Side-chain replacements in a minibinder against a bAvd-like domain-containing protein

The target is a bAvd-like domain-containing protein, with this sequence: MDNLQLRQRIVRSMIRVSERTANMRKPEKFEYRKHMTAAFMDMLELCIEANRARGSRRAELQNKMDTKLDVLRSLVDTAVSPEDRLISPGLHEIWSKELNEIGRMLGGWKKSNE

The starting binder is a 70-residue miniprotein: DSKMERIFEVFKEYFKEKGVSEEIIEKLEKKKEEIESSNLSEEEKEEAKIDFYFDLGKLYLKVEEEEEKQ

The two are predicted to dock like this:
Amino acid sequence: MDNLQLRQRIVRSMIRVSERTANMRKPEKFEYRKHMTAAFMDMLELCIEANRARGSRRAELQNKMDTKLDVLRSLVDTAVSPEDRLISPGLHEIWSKELNEIGRMLGGWKKSNE
Amino acid sequence: DSKMERIFEVFKEYFKEKGVSEEIIEKLEKKKEEIESSNLSEEEKEEAKIDFYFDLGKLYLKVEEEEEKQ
């Protein structure tokens, strides 16, 4: 199955996060943007390679994508924390929903391997 | 190899498969090399890498949108 929508969702989410954080001025924002962007790009790299792979190699790459998604979830949760307050609760909800959609698409793709 | 180099190689293969011109790919490769060989501080290099990843993502979306029209 073509994972076009999954790839597009990953990239669109990365771009949106990058645009929303570009003008934040706290020092923590640079490290936050760095980690978010790296995790999105890692997940996209894995997605492209998993699309070319079959069998256990594909499953391995997809599991690594789950790990990157968990990193992104943790980063989004940390950003809304009272200590950091890098994003609003409203933005946290929007990004959490986007990450959950990516997770649902990834889960569906993993089941199709069978 | 560095993370940026590994990621770029995956995107380069993808762009070639989708028919992106060699001129555009070479431009991206030169940008990557400029970042790697720069006299920038480590923090400045990381910022440039983020911008480079953003450029890759935007081209990726443009390529995908062109395919959807066909």

All structures and changes in binding described here are predictions, not measurements.

The first variant is E47->V, in helix 3 of the binder, where the glutamate rests against the target's F30. The replacement is predicted to be neutral, so the starting design stays. Valine touches F30 as well, which suggests that a small hydrophobic group serves this contact about as well as the carbon stem of glutamate.

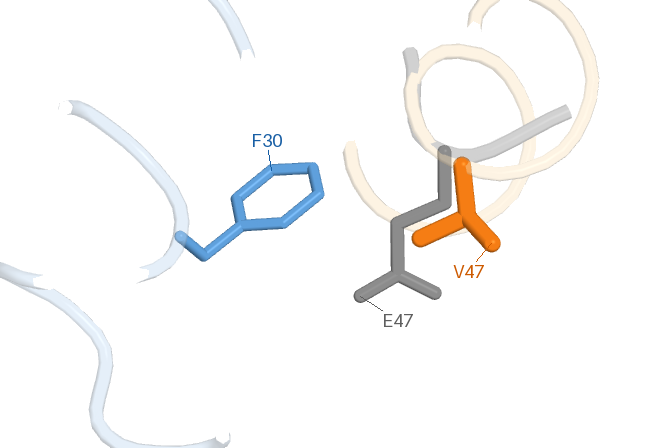
E47->V beside target F30, with the old side chain in gray, the new one in orange and the target in blue. Here and below, any dashes link polar atoms that lie close in one sampled model; the text follows the consensus of the predictions, so the two can differ.

L61->Y replaces a helix 3 leucine that lies against Q8, V11 and R12 of the target. Predicted affinity is essentially unchanged, and the leucine is kept. Tyrosine still touches Q8 and V11 but lets go of R12, while elsewhere the binder's Y14 meets target I48. The loss and the gain may roughly cancel.

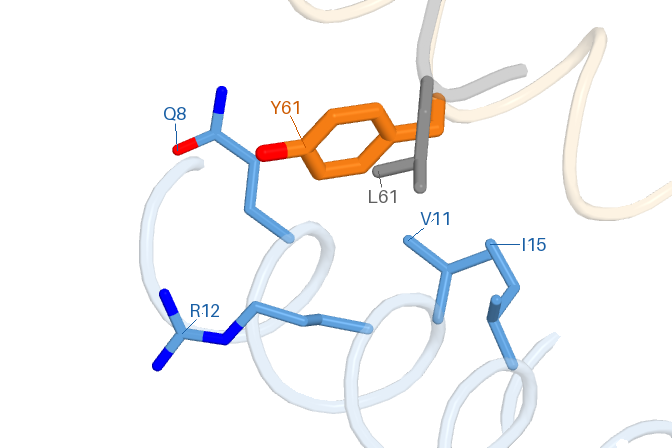
L61->Y with target residues Q8, V11, R12 and I15.

Y53->G, also in helix 3, replaces a tyrosine that covers target T37 and M41. Computed binding stays about level, and the replacement is not carried forward. Glycine only grazes the target's M14 and M41, but a salt bridge appears between binder D51 and target R33. Removing a large ring and putting glycine in a helix would usually be costly, so the new charge pair may be compensating, or the ring may contribute less than its size suggests.

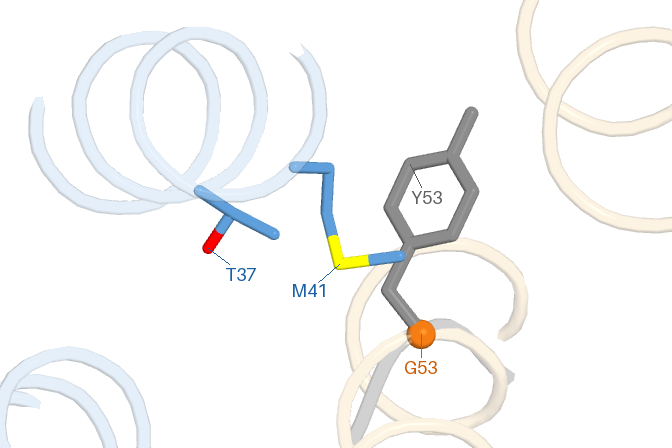
Y53->G next to T37 and M41 of the target.

L61->F puts phenylalanine in place of the leucine that contacts target Q8, V11 and R12. This is predicted to impair binding, and leucine stays. The variant cannot be placed on the target with confidence, so there are no reliable new contacts to interpret. Ring size alone is a poor explanation, since tyrosine is tolerated at the same position.

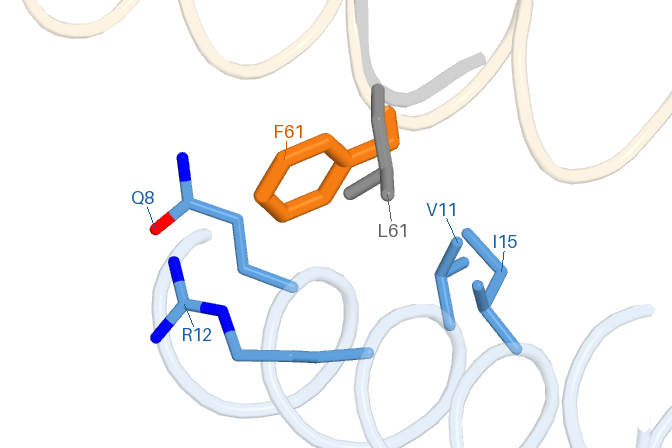
L61->F, shown with the target's Q8, V11, R12 and I15.

Near the binder's C-terminus, E68->Y replaces a glutamate that touches target L4 and hydrogen bonds to target Q8. The predicted effect is neutral, leaving the starting sequence as the best design so far. Tyrosine retains the L4 contact without the hydrogen bond, so that bond is probably worth little here, as is common near the mobile end of a helix.

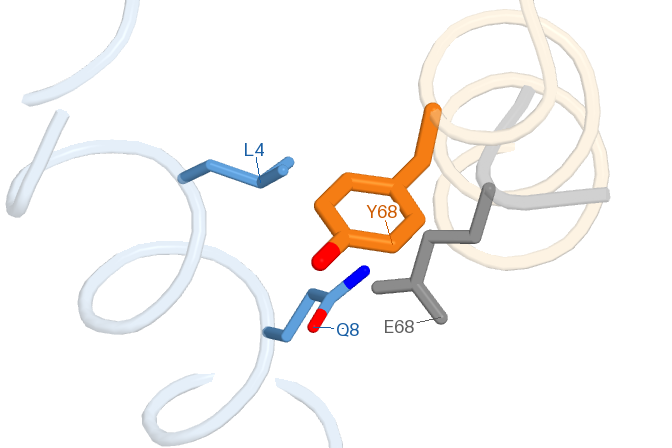
E68->Y alongside target L4 and Q8.

One helical turn earlier, E64->T replaces a glutamate that sits against the target's L4 and Q8 and forms a salt bridge with its R7. Predicted affinity increases, and this variant becomes the best design so far. Threonine stays in contact with L4 and Q8 and trades the salt bridge for a hydrogen bond to Q8. Farther along the interface, binder E47 now pairs with target R33. A short side chain with both a methyl and a hydroxyl plausibly suits the mixed leucine and glutamine surface, though the distant salt bridge may account for some of the gain.

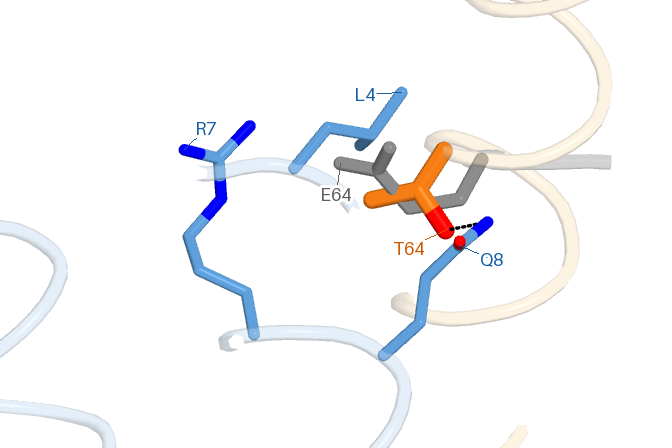
E64->T among target residues L4, R7 and Q8.

With T64 in place, the next variant is E68->Q, at the glutamate that still touches target L4 and hydrogen bonds to target Q8. Computed binding hardly moves, and E68 is retained. Glutamine reproduces both interactions, which suggests that they do not need a negative charge.

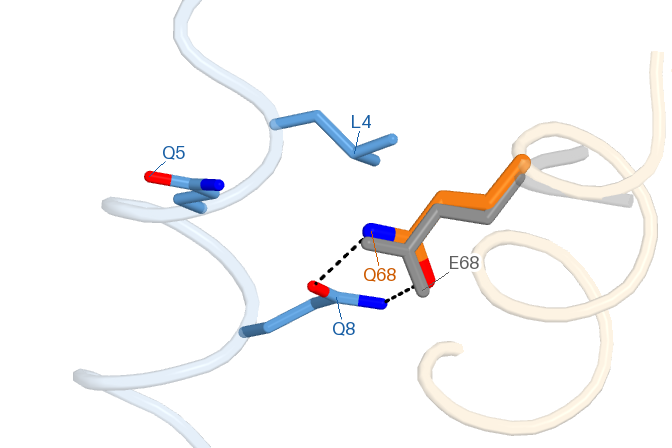
E68->Q with L4, Q5 and Q8 of the target.

E43->K reverses a charge near the start of helix 3, where the glutamate leans on target F30. The replacement is predicted to be neutral and is not adopted. Lysine also lies against F30, probably through its methylene groups. The salt bridge from binder E47 to target R33 disappears, with no evident net cost in this variant.

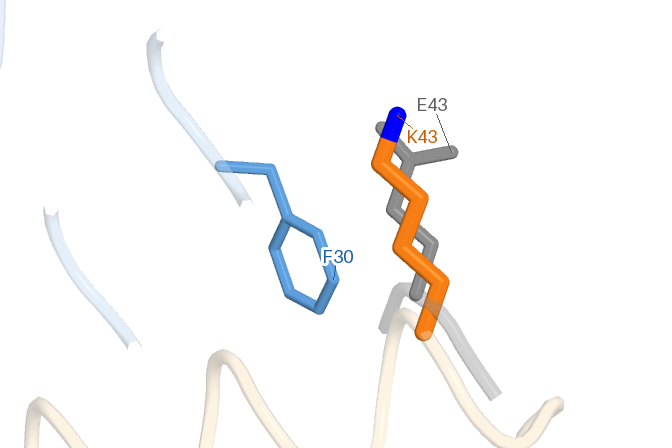
E43->K beside the target's F30.

In helix 1, K3->Y replaces a lysine that makes a salt bridge with target D42. Computed binding goes up by a large margin, and the best design so far now carries K3->Y/E64->T. Tyrosine hydrogen bonds both to D42 and to the backbone of target A38, while binder F11 loses its contact with target I48. A likely reason for the gain is that an exposed, flexible lysine earns little from a charge pair, whereas a rigid ring holds its hydroxyl in a defined place. That hydroxyl can both donate and accept hydrogen bonds, and a backbone partner has little freedom to move away.

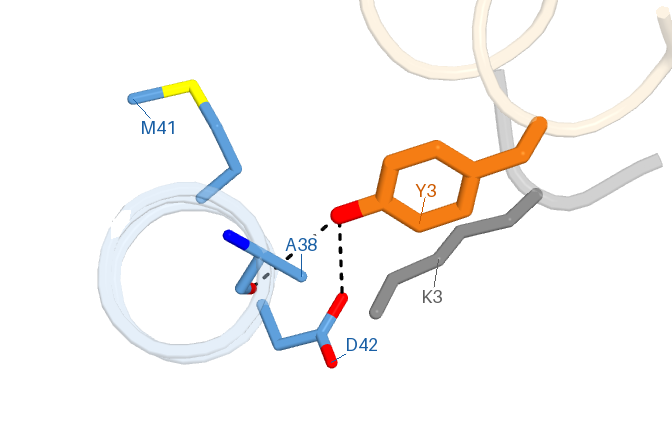
K3->Y with target residues A38, M41 and D42.

E47->I replaces a glutamate that, in the best design so far, is paired with target R33. The change is predicted to be deleterious, so E47 stays. Isoleucine settles against target F30 and the salt bridge is gone. Other contacts shift too: binder E43 leaves F30, binder I50 picks up target F30 and K34, and binder I7 reaches target E45. Losing the charge pair is a plausible cause, and would fit the neutral result for valine, which is tested in a design without that bridge. However, E43->K breaks the same bridge without a penalty, so the rearrangement around F30 may matter as well.

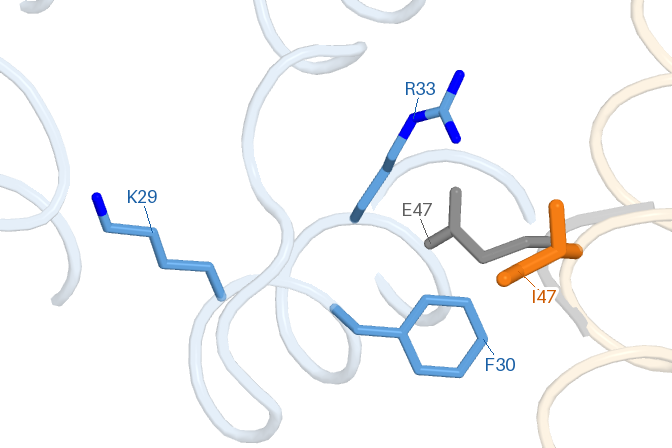
E47->I near K29, F30 and R33 of the target.

E43->H puts histidine in place of the glutamate lying against target F30. Predicted affinity decreases, and the variant is dropped. Histidine still touches F30, and binder I50 gains a contact with target K34. These contacts do not explain the decrease.

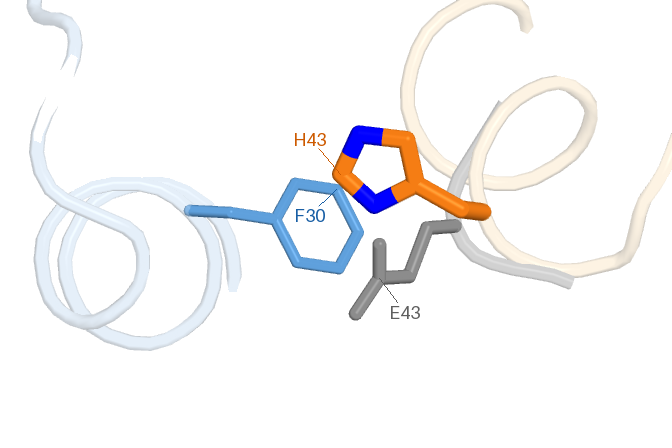
E43->H next to target F30.

In the middle of helix 3, F54->V replaces a phenylalanine that now contacts the target's I15, S18 and E19. This is predicted to improve binding, and V54 joins Y3 and T64 in the best design so far. Valine keeps I15 and E19 and gives up S18. Salt bridges form from binder K58 to target E19 and from binder R6 to target D42, and binder I50 gains a contact with target T37. The smaller side chain may let the helices seat more closely and leave room for K58, one turn away, to reach E19. If so, much of the benefit comes through other residues.

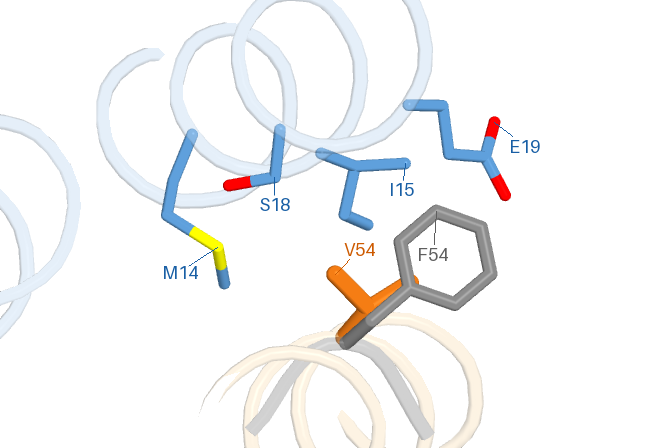
F54->V with the target's M14, I15, S18 and E19.

E68->Q is tried again on this new background, where the glutamate touches target L4 but no longer hydrogen bonds to target Q8. There is no appreciable change in predicted affinity, and E68 remains. Glutamine keeps the L4 contact and restores the bond to Q8. Together with the tyrosine variant, this suggests that neither losing nor gaining that bond counts for much.

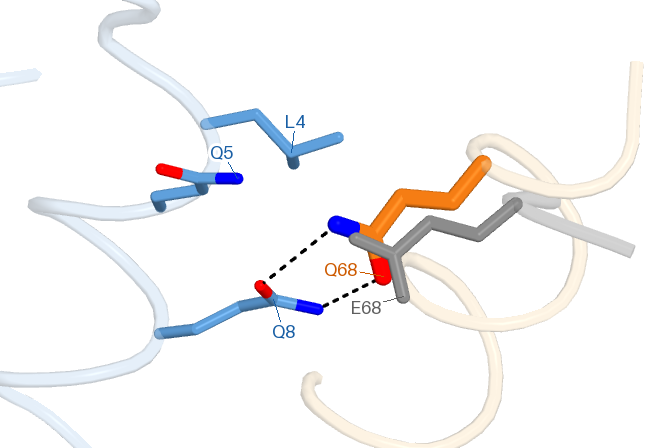
E68->Q beside target residues L4, Q5 and Q8.

E43->Q swaps the acid for an amide at the position that rests on target F30. It is predicted to be neutral and is not kept. Glutamine makes the same contact, so the charge seems dispensable.

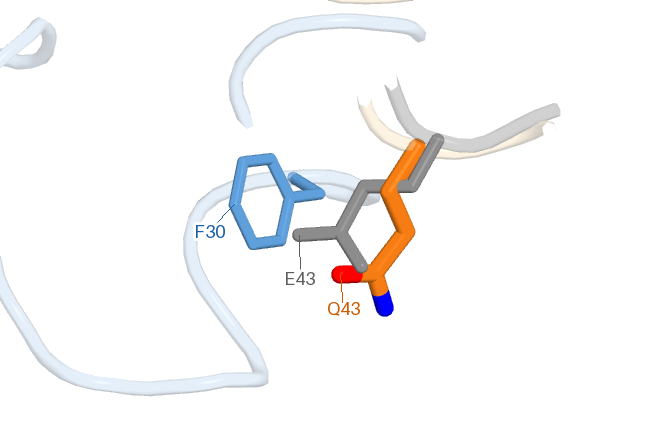
E43->Q with F30 of the target.

E43->M gives that same F30-facing glutamate position a flexible, nonpolar side chain. Computed binding holds steady, and the best design so far is unchanged. Methionine lies against the target's ring, often a favorable pairing, but the site may be too exposed for extra hydrophobicity to pay.

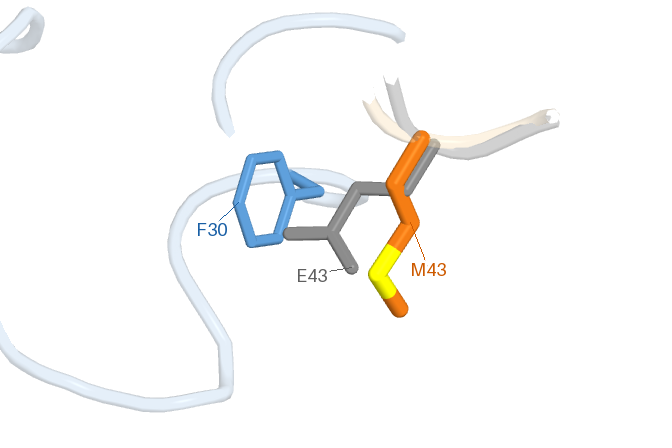
E43->M alongside the target's F30.

E43->I replaces the glutamate on target F30 with a branched hydrophobic residue. Predicted affinity is about the same, so glutamate stays. Isoleucine preserves the F30 contact and adds no other, which fits a peripheral site where quite different carbon chains can do the same job.

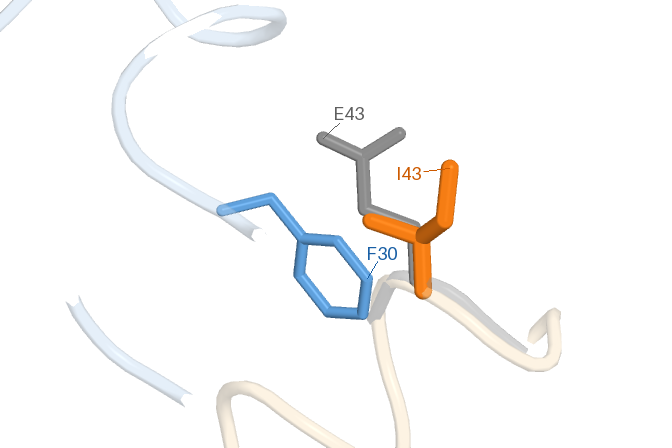
E43->I, shown with target residue F30.

The best design overall is K3->Y/F54->V/E64->T. It is predicted to bind far better than the starting design, and its interface is modelled with confidence.

Its sequence is: DSYMERIFEVFKEYFKEKGVSEEIIEKLEKKKEEIESSNLSEEEKEEAKIDFYVDLGKLYLKVTEEEEKQ

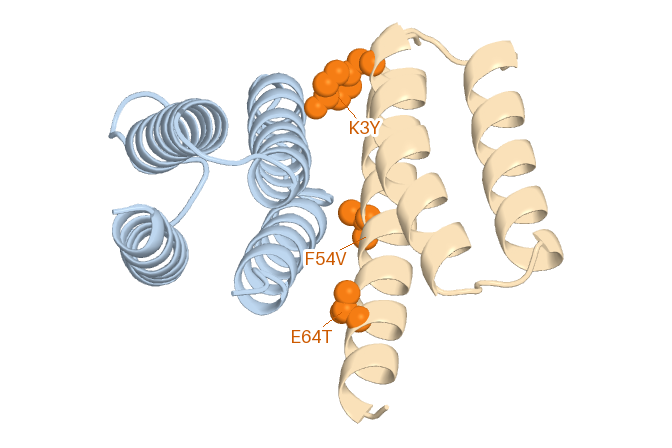
The whole final complex, with the target in pale blue, the binder in pale orange and the side chains changed by K3->Y/F54->V/E64->T as orange spheres.

For this target, the predictions favor a binder that presents two helices, with nonpolar contacts in the middle and polar partners around them. On helix 1, the largest predicted gain comes from tyrosine at position 3, hydrogen bonding to target D42 and the A38 backbone. Binder I7 and F11 cover target M41, with F11 also on L44, while binder R6 pairs with target D42 and E45, and binder E13 with target R52. Those positions are not varied, so their importance is inferred from the modelled structure alone.

On helix 3, the predictions favor compact side chains at positions 54 and 64: valine against target I15 and E19, and threonine against target L4 and Q8. Leucine at 61 suits the surface around target V11, and glutamate at 47 is worth keeping once it pairs with target R33. Binder K58 and E65 add salt bridges to target E19 and R12, respectively. Binder I50 and Y53 lie over target T37, although the ring at 53 appears dispensable in the starting design.

Binder positions 43 and 68 accept several kinds of side chain, but none tried raises predicted affinity. The replacements to avoid, by these predictions, are phenylalanine at 61, histidine at 43, and isoleucine in place of the salt-bridged glutamate at 47.